How does a small helical protein hold a surface that is greasy in one place and charged in the next? This site offers an exposed strand with oily side chains and open backbone groups, a helix end carrying a proline and an acid, and loops rich in negative charge. A binder needs flat contacts, hydrogen bonds and positive charge, each in its proper place.

The target is an archaeal zinc/iron-chelating domain-containing protein, and the binder is a 91-residue minibinder. Every structure here, and the direction of every change in binding, comes from computation; no experiment has confirmed them.

Target sequence: MDFRNKCKRCSKDPHCCIFKNNLGFTFVGITDARNIKKIIKKNYDYFLDYTPLKKKTVNALKNCDPSLEGALRLSQLDDDSRILRLKTKNDGRCIFLNDNGRCDVYSLRPNVCKIYPFWAIRLINSRIKIIEHDTLLDCPIIIKAGNGQTDVEKILSKKQILEIKRIFKCIGKEDLFYKRKKAILQRFIAKG

Starting binder sequence: MKVKDEEELEKALKDPKKAKELIKEGKKKLKERKERWEKNAKKSKNPKRAQRIANIYVKNMKDAIKVAKKGLKTGDYSKAAFELAYVLFEQ

The predicted pose of the binder on its target:
């Protein structure tokens, strides 16, 4: 489901694209990166980061957001702690957040950005539970969804629920790919 | 005991002594994460939302451990590893 109309209204202060204190980032899959390259005519090393996360960053993320800890699989990181992600500018802005507060790659944005401000949890028996991201405070979408007071699945349409779950499954498939593919990801970035 | 992925976990769970240790490790991770997430929820700009989300994750980890233990009892080590991996590696 495209939440686009509400995102256009947040262009003055797009909290989801600004990572204060360089904590947080937009993790991506290879499919996300290939889609972005169709719009951005640059090598992958222009917009992708696969350098090791600092231990301070990993620890801070564990303390800030259980959904980020799980989504990033922080407990499975090797000694050099690598997660494929978009670059962040020095002021904490996503590399694609332009001066007008708009995303330069919105039409082909990463899967995590397509379901933002929502996330999901894989429950036992492969059931999926949609949650709101617990770090969003001023997102109009979250406010309309009861601002954390109710189960967001009671407020989302059936079509929205199905689309978020479908995208979450796609994210999970690529996440399993990353666990053992450091050399492949490094070569992927180097080729383009 | 160091197990780095679900495949190694499944093999280790076939040994009853190793299975006990891995379940205990899962319970330890659950306790540590629950305490951390509840502390962090109190500091959130929206503590009720943060605590509600933390409760969902804690319940899911508890359920995953329960299903993993049932899998061990029935010899379904693939299912036990799949669910326990959530606790050990994903959270």
């Amino acid at each position: 489901m495209d939440f686009r109309n509400k995102c256009k209204r947040c262009s003055k202060d797009p909290h989801c694209c600004i990572f204060k204190n360089n904590l947080g980032f937009t993790f991506v899959g290879i499919t996300d990166a290939r889609n972005i390259k169709k719009i951005i005519k640059k090598n992958y090393d222009y917009f992708l980061d696969y350098t090791p996360l600092k231990k301070k960053t990993v620890n801070a993320l564990k303390n800030c957001d259980p959904s980020l800890e799980g989504a990033l699989r922080l407990s499975q990181l090797d000694d050099d702690s690598r997660i494929l992600r978009l670059k962040t500018k020095n002021d904490g802005r996503c590399i694609f957040l332009n001066d007008n507060g708009r995303c330069d790659v919105y039409s082909l944005r990463p899967n995590v950005c397509k379901i933002y401000p929502f996330w999901a949890i894989r429950l036992i028996n492969s059931r999926i539970k949609i949650i709101e991201h617990d770090t969003l405070l001023d997102c109009p979408i979250i406010i309309k969804a009861g601002n954390g007071q109710t189960d967001v699945e009671k407020i989302l349409s059936k079509k929205q629920i199905l689309e978020i779950k479908r995208i979450f499954k796609c994210i999970g498939k690529e996440d399993l790919f990353y666990k053992r593919k450091k050399a492949i990801l490094q070569r992927f970035i180097a080729k383009g | 005991m160091k197990v780095k992925d679900e495949e190694e976990l499944e093999k280790a769970l076939k040994d009853p002594k190793k299975a006990k240790e891995l379940i205990k490790e899962g319970k330890k991770k659950l306790k540590e994460r629950k305490e951390r997430w509840e502390k962090n929820a109190k500091k959130s700009k929206n503590p009720k939302r943060a605590q509600r989300i933390a409760n969902i994750y804690v319940k899911n980890m508890k359920d995953a451990i329960k299903v993993a233990k049932k899998g061990l009892k029935t010899g379904d080590y693939s299912k036990a590893a799949f669910e326990l991996a959530y606790v050990l590696f994903e959270q």

Where does the starting binder touch? In the model, its helix 2 brings Arg36 and Trp37 to target Glu69 and Pro66. Its helix 3 lays Arg49, Arg52, Ile53, Tyr57 and Asn60 along the target strand from Glu132 back to Arg122. Its helix 4 adds Phe82 and Glu83 near target Arg122 and Ile124. Each round tests replacements on the best design so far, the parent.

## Round 1: Arg49, Tyr57, Asp63

What if three helix 3 residues change together, as p.Arg49Met/p.Tyr57Ser/p.Asp63Met? The calculation strongly disfavors the set, and the parent stays. Arg49 had packed on target Glu132 and Gly148, Tyr57 on Pro66, Ser67, Ile121 and Ile131, and Asp63 on Ile124. With the replacements, the model finds no placement it can trust, so new contacts can't be read. Losing a positive charge and an aromatic ring may both matter, but the round can't separate them.

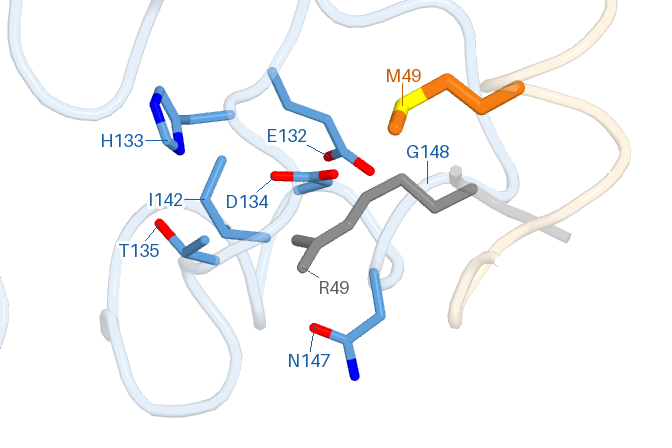
Binder p.Arg49Met, old side chain gray and new one orange, with target residues including Glu132, Asp134 and Gly148 in blue. Here and below, any dashes link polar atoms that lie close in one sampled model; a bond that most other predictions lack is treated as absent in the text.

## Round 2: Asn55, Ala64, Glu90

Now p.Asn55Asp/p.Ala64His/p.Glu90Gln, two changes in helix 3 and one in the C-terminal loop: help or harm? The set is predicted to improve binding, and it becomes the parent. His64 now hydrogen-bonds to the backbone of target Arg122 and packs on Ile124, which Ala64 only grazed. Residue 90 moves from target Arg73 to Glu69 and Gly70, where a neutral glutamine probably sits more easily beside the acid than a glutamate would. Residue 55 has no steady contact before or after. The gain belongs to the set.

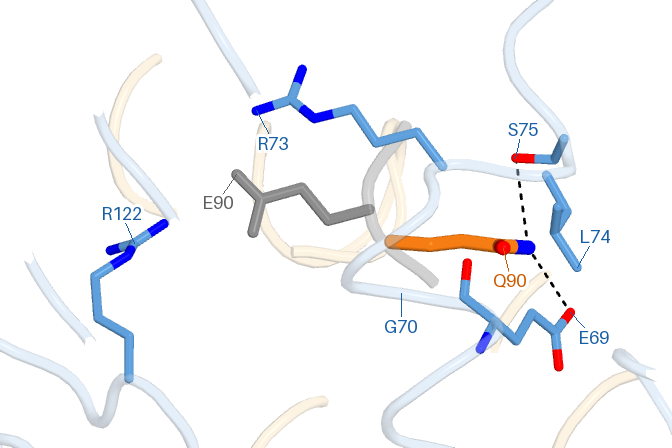
Binder p.Glu90Gln, with target residues including Glu69, Gly70 and Arg73.

## Round 3: Arg33, Arg49, Tyr57

Can p.Arg33Lys/p.Arg49Glu/p.Tyr57Trp, one change in helix 2 and two in helix 3, do better? The modelled interaction gets weaker, and the parent stays. Arg49 had a salt bridge with target Glu132 and hydrogen bonds to the backbone of His133 and Asp134; Glu49 brings like charge near Glu132, a likely cost. Trp57 keeps Ile121 and reaches Glu69 and Gly70, but gives up its packing on Pro66, Ser67 and Ile131. Lys33 still only brushes Glu69.

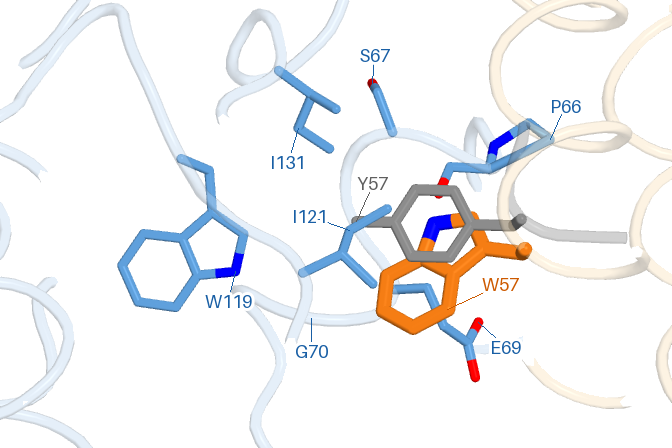
Binder p.Tyr57Trp, with target residues including Pro66, Ser67, Ile121 and Ile131.

## Round 4: Lys45, Asn60, Leu88

What do p.Lys45Glu/p.Asn60Asp/p.Leu88Phe do, in a loop, helix 3 and helix 4? They bring a predicted loss, so the parent stands. Glu45 still packs on target Leu137, though a negative charge may be unwelcome in so acidic a loop. Asn60 had packed on Ile121 and Leu123 and bonded to the backbone of Arg122; Asp60 keeps Leu123 but bonds to the backbone of Ile124 instead. Phe88 finds no steady contact. The whole pose shifts, and Arg49 trades its salt bridge with Glu132 for one with Asp65.

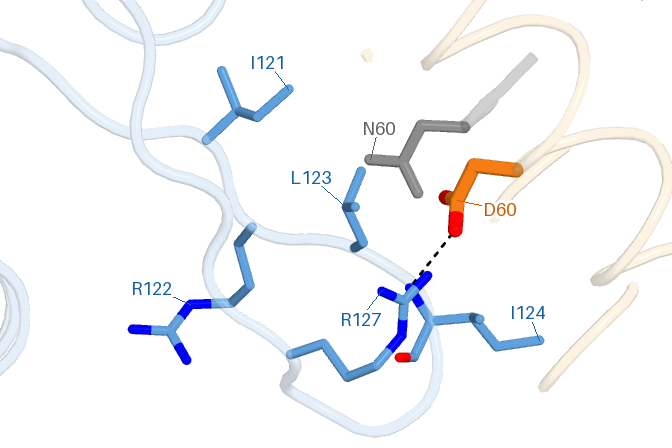
Binder p.Asn60Asp, with target residues including Ile121, Arg122, Leu123 and Ile124.

## Round 5: Lys4, Arg52, Asn60

Will the parent tolerate p.Lys4Asp near its start and p.Arg52His/p.Asn60Trp in helix 3? No: the trio is predicted to impair binding badly, and the parent remains. Arg52 had a salt bridge with target Glu132 and a hydrogen bond to the backbone of Gly148. His52 has neither and packs on Gln149, perhaps because it is smaller and less reliably charged. Trp60 keeps every contact Asn60 had, so the listed contacts don't show whether it does harm. Lys4 had only grazed Gln76.

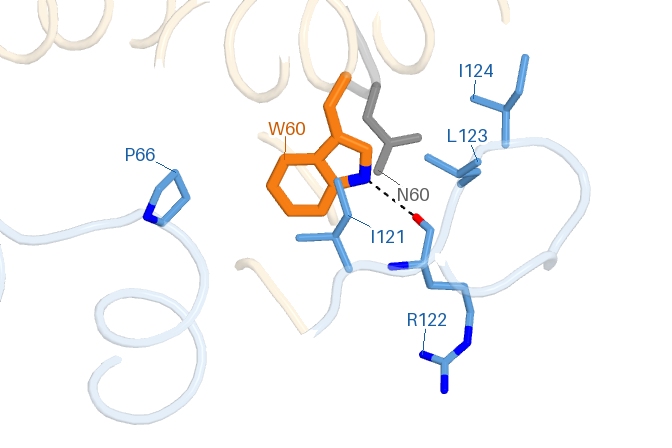
Binder p.Asn60Trp, with target residues Pro66, Arg122, Ile121, Leu123 and Ile124.

## Round 6: Lys29, His64, Gln91

What follows from p.Lys29Phe in helix 2, p.His64Ala in helix 3 and p.Gln91Met at the C-terminus? The calculation disfavors them together, and the parent is kept. Alanine has no polar side chain, so the hydrogen bond from His64 to the backbone of target Arg122 goes, and Ile124 is merely grazed. Residue 91 slips from packing on Gly70 to brushing Arg73. Residue 29 touches nothing steadily either way.

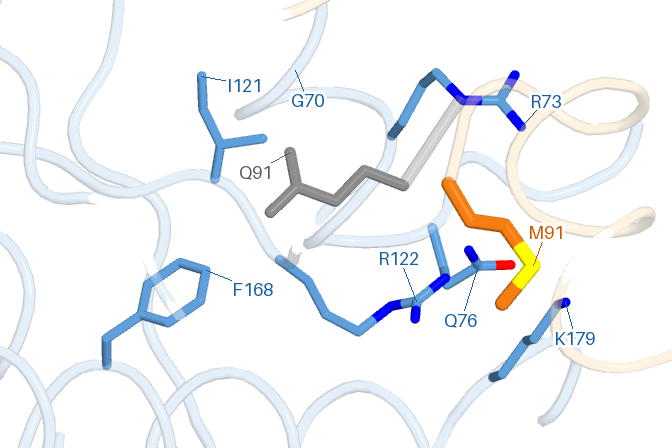
Binder p.Gln91Met, with target residues including Gly70, Arg73 and Gln76.

## Round 7: Asn60, Phe82, Tyr86

Would more grease and more charge pay, as p.Asn60Leu in helix 3 and p.Phe82Leu/p.Tyr86Lys in helix 4? The modelled interaction weakens, and the parent holds. Leu60 packs on target Leu123 and Ile124, but its side chain can't replace the hydrogen bond to the backbone of Arg122. Leu82 loses Phe82's packing on Arg122, and Lys86 makes no steady contact. The pose also shifts, so blame can't be pinned on one residue.

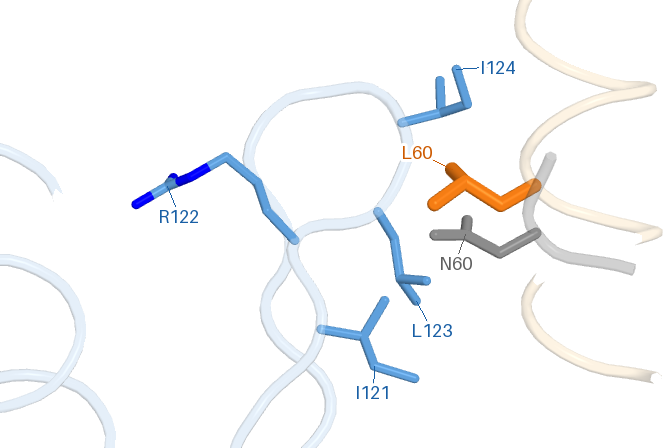
Binder p.Asn60Leu, with target residues Ile121, Arg122, Leu123 and Ile124.

## Round 8: Asn40, Tyr57, Phe89

How about p.Asn40Asp/p.Tyr57His/p.Phe89Tyr, in helices 2, 3 and 4? This too is a predicted loss, and the parent stays. Tyr57's broad packing on target Pro66, Ser67, Ile121 and Ile131 shrinks to light touches by His57, plausibly because the ring is smaller and more polar. Asp40 loses Asn63, and Tyr89 loses Gln76. In a shifted pose, Arg36 and Trp37 also lose their bonds to Glu69.

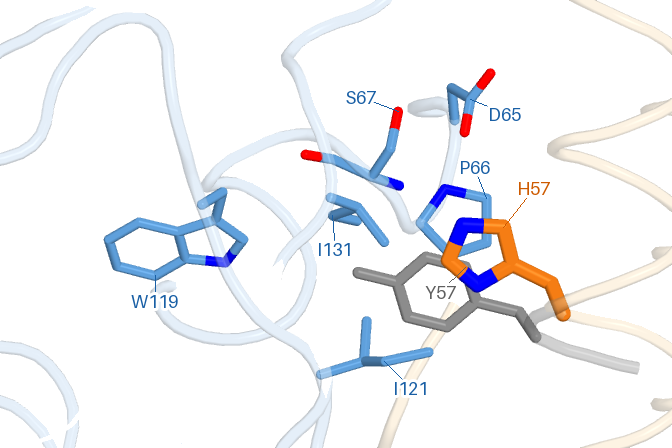
Binder p.Tyr57His, with target residues including Pro66, Ser67, Ile121 and Ile131.

## Round 9: Asp63, Phe82, Gln90

Can extra rings help, as p.Asp63Tyr in helix 3, p.Phe82Tyr in helix 4 and p.Gln90His in the last loop? The calculation says no, and the parent is retained. Yet Tyr63 packs on target Ile124, which Asp63 only grazed; Tyr82 still packs on Arg122; and His90 still packs on Glu69 and Gly70. These contacts don't explain the loss.

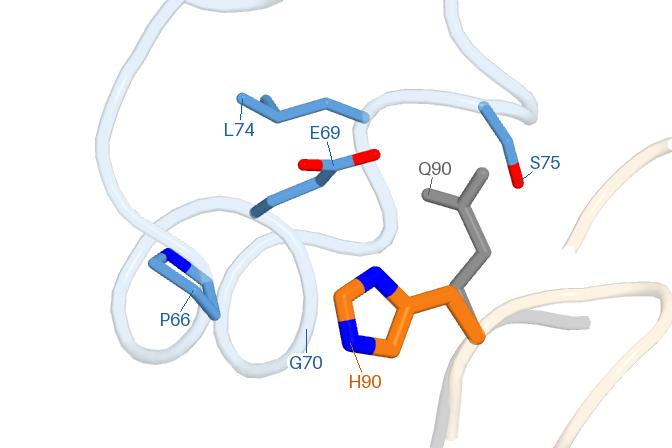
Binder p.Gln90His, with target residues including Pro66, Glu69 and Gly70.

## Round 10: Ser44, Val67, Phe89

What do p.Ser44Gly in a loop, p.Val67Met in helix 3 and p.Phe89Met in helix 4 change? Predicted binding is essentially level, so the parent isn't replaced. Met67 packs on target Ile124 as Val67 did, a fair swap of one nonpolar side chain for another. Met89 gives up Gln76 and only brushes Arg73, while Gly44 loses a light touch on Leu137.

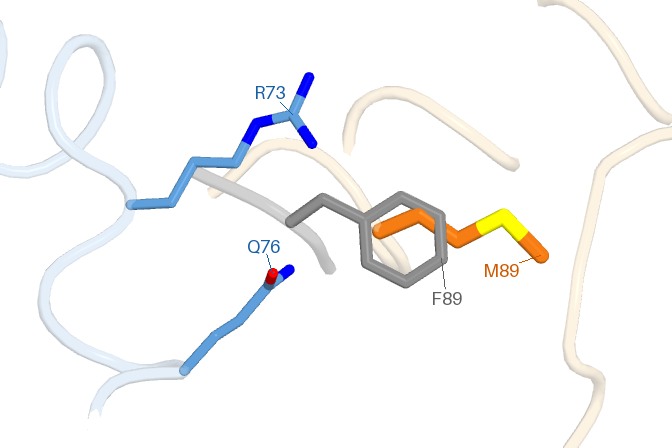
Binder p.Phe89Met, with target residues Arg73 and Gln76.

## Round 11: Trp37, Ser44, Phe82

Is p.Trp37Arg in helix 2 affordable alongside p.Ser44Tyr in a loop and p.Phe82Glu in helix 4? The calculation sees almost no difference, and the parent stays. Arg37 still packs on target Pro66 but loses the hydrogen bond to Glu69, and Glu82 loses its hold on Arg122. Tyr44, a larger side chain, now packs on Asp134 and Leu137, which may offset those losses.

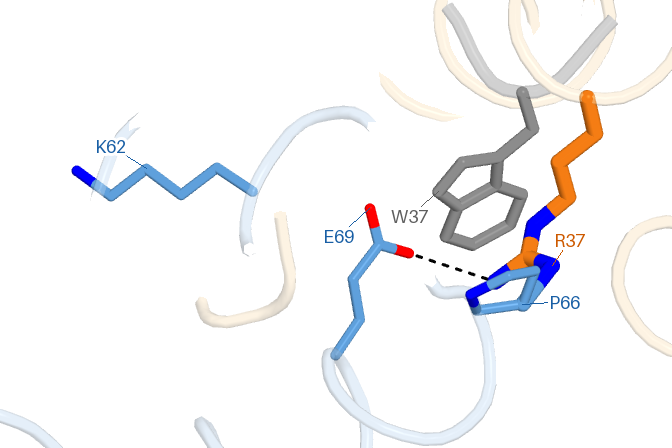
Binder p.Trp37Arg, with target residues Lys62, Pro66 and Glu69.

## Round 12: Lys4, Ala50, Phe82

And p.Lys4Thr near the start, with p.Ala50Ser in helix 3 and p.Phe82Leu in helix 4? Again the prediction barely moves, and the parent is unchanged. Leu82 drops the packing on target Arg122, which hints that Phe82's ring contributes little. Thr4 and Ser50 make only glancing contacts, with Leu77 and Arg180, and with Asp134.

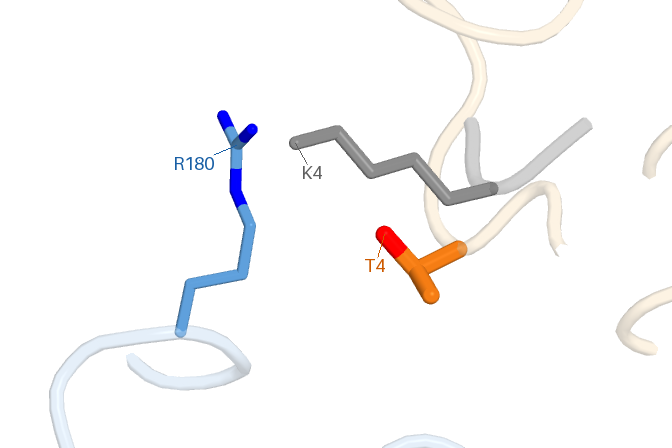
Binder p.Lys4Thr, with target residue Arg180.

## Round 13: Arg49, His64, Phe89

What if p.Arg49Met/p.His64Ile in helix 3 joins p.Phe89Tyr in helix 4? The modelled interaction gets weaker, and the parent stays. Met49 packs on target Glu132 and Gly148, but an uncharged side chain can't keep the salt bridge with Glu132. Ile64 still packs on Ile124 without the hydrogen bond to Arg122's backbone, and Tyr89 loses Gln76. The Arg36 and Trp37 bonds to Glu69 disappear as well.

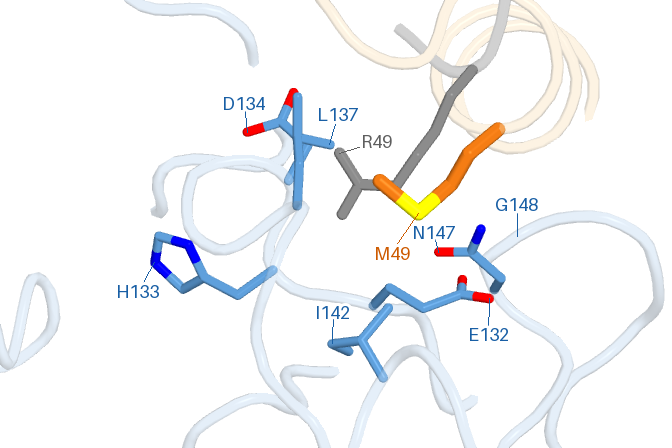
Binder p.Arg49Met, with target residues including Glu132, Asp134 and Gly148.

## Round 14: Ile53, Phe82, Tyr86

Now p.Ile53Leu in helix 3 with p.Phe82Asn/p.Tyr86Ala in helix 4: which way? The calculation favors the trio, and it becomes the new parent. Leu53 moves from target Glu132 and Asp134 to Asp65, Ile131 and Thr135. Asn82 hydrogen-bonds to Arg122 through both side chain and backbone, where Phe82 only packed; a polar partner plausibly suits arginine. Ala86 still grazes Arg122. Credit stays shared.

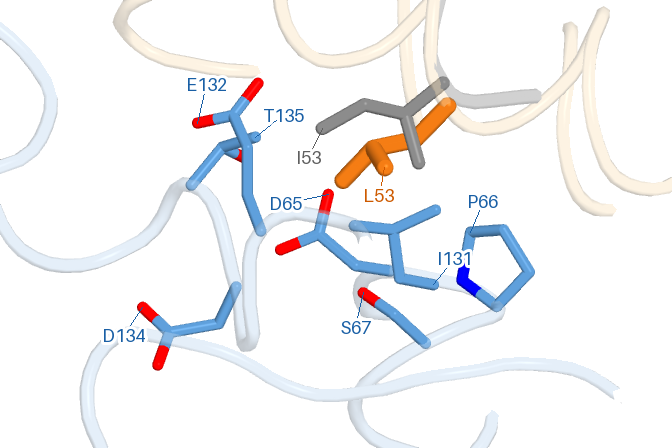
Binder p.Ile53Leu, with target residues including Asp65, Ile131, Glu132 and Thr135.

## Round 15: Asn82, Ala85, Phe89

Does helix 4 accept p.Asn82Leu/p.Ala85Ser/p.Phe89Trp? The set is predicted to impair binding, so the parent stands. Leu82 can't make the side-chain hydrogen bond to target Arg122, and the backbone bond there goes too. Trp89 loses the backbone bond that residue 89 made to Gln76. Ser85 only touches Arg122 lightly, as Ala85 did.

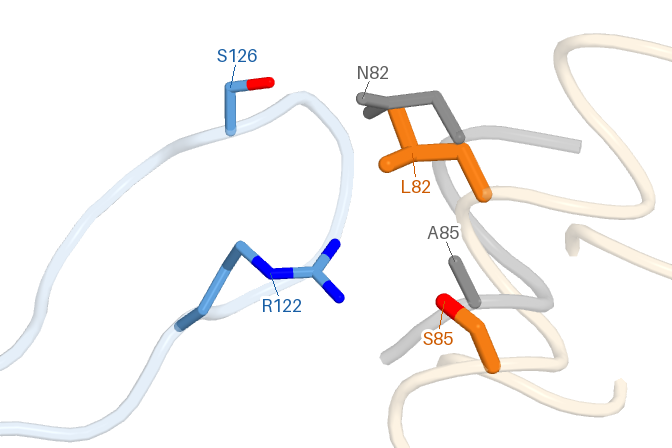
Binder p.Asn82Leu/p.Ala85Ser, with target residues Arg122 and Ser126.

## Round 16: Arg49, Leu53, Tyr57

Can helix 3 take p.Arg49Glu/p.Leu53Phe/p.Tyr57Trp? It is a predicted loss, and the parent remains. Arg49 had salt bridges with target Glu132 and Asp138; Glu49, with the opposite charge, makes no steady contact. Phe53 leaves Asp65, Ile131 and Thr135 for Pro66 and Ser67, and Trp57 packs only on Ile121 while bonding to Pro66's backbone. The pose shifts as well.

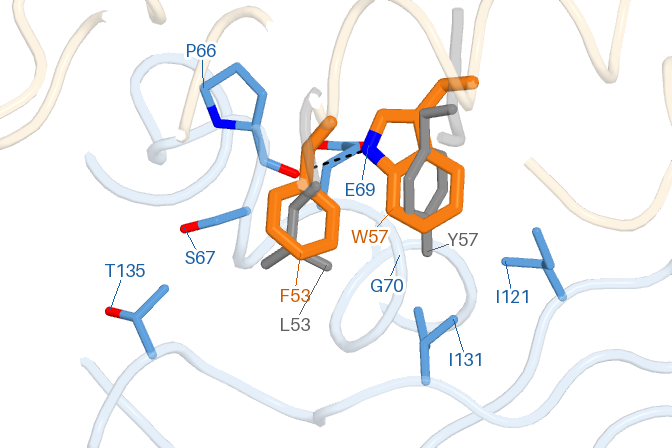
Binder p.Leu53Phe/p.Tyr57Trp, with target residues including Pro66, Ser67, Ile121 and Ile131.

## Round 17: Leu53, Tyr57, Glu83

Would a new charge at 53 help, in p.Leu53Arg/p.Tyr57Trp/p.Glu83Met across helices 3 and 4? The calculation disfavors this heavily, and the parent is kept. Arg53 does gain a salt bridge with target Asp65, and Trp57 keeps all of Tyr57's packing. Against that, Met83 can't keep Glu83's hydrogen bond to Asn125's backbone, and Lys45 loses its salt bridge with Asp138. These changes don't fully explain so large a drop.

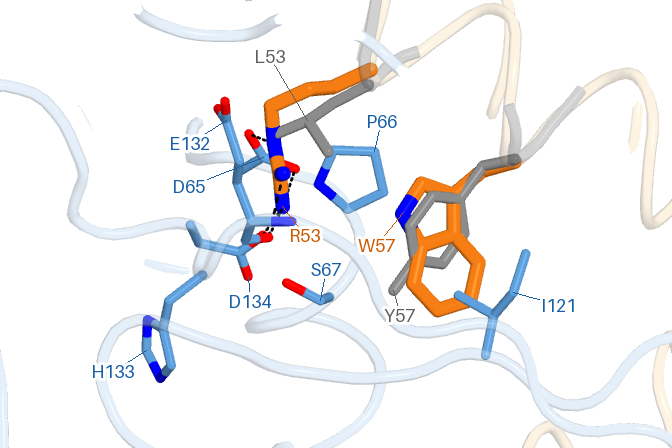
Binder p.Leu53Arg/p.Tyr57Trp, with target residues including Asp65, Pro66, Ile121 and Glu132.

## Round 18: Arg49, Ala50, Glu83

Is a polar but neutral side chain enough at 49, in p.Arg49Gln/p.Ala50Gly/p.Glu83Lys? The predicted loss is large, and the parent stays. Gln49 hydrogen-bonds to target Glu132 and Gly148's backbone, but without charge it can't form the salt bridges to Glu132 and Asp138. Lys83 still packs on Ile124 but loses the bond to Asn125's backbone. The pose shifts, and Arg36 and Trp37 lose Glu69.

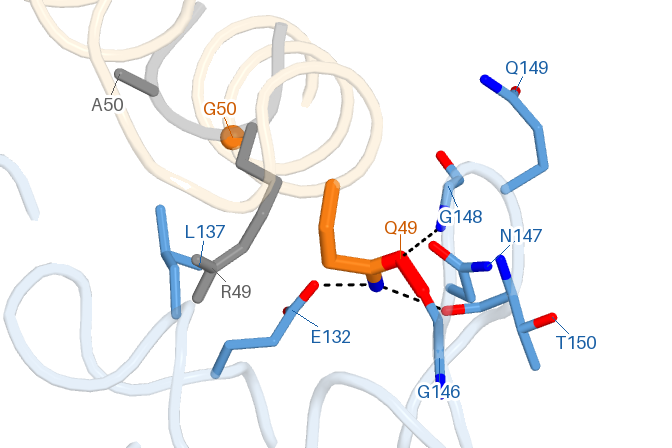
Binder p.Arg49Gln/p.Ala50Gly, with target residues including Glu132, Leu137 and Gly148.

## What does this target want?

The best design is the parent set in round 14, carrying p.Ile53Leu/p.Asn55Asp/p.Ala64His/p.Phe82Asn/p.Tyr86Ala/p.Glu90Gln. Its predicted gain over the start is large.

Final binder sequence: MKVKDEEELEKALKDPKKAKELIKEGKKKLKERKERWEKNAKKSKNPKRAQRLADIYVKNMKDHIKVAKKGLKTGDYSKAANELAAVLFQQ

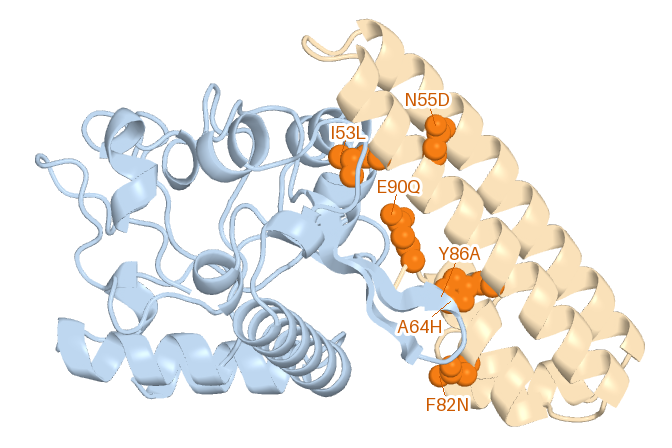
The whole final complex, target pale blue and binder pale orange, with side chains that differ from the start as orange spheres.

Which positions carry the interface? Against the target's acids, Glu132 and Asp138, the predictions favor arginine at 49: methionine, glutamate and glutamine all came in losing sets. Arginine at 52 looks valuable too, though its one test had company. At 57, tyrosine spans Pro66, Ser67, Ile121 and Ile131, and no set with serine, histidine or tryptophan did better.

Along the strand, the predictions favor side chains that both pack and hydrogen-bond: asparagine at 60 and histidine at 64, facing Arg122's backbone. At 53, leucine is favored over the isoleucine, phenylalanine and arginine tried. At 82, asparagine suits Arg122, while the original phenylalanine seems dispensable. Glutamate at 83 is best left to hold Asn125's backbone.

What should a designer avoid? Negative charge at 49, and probably at 45, beside the acidic loop; purely greasy side chains where the strand's backbone offers a hydrogen bond; and the belief that more contact always means better predicted binding. Because the replacements came in sets, each of these lessons is a lean, not a proof.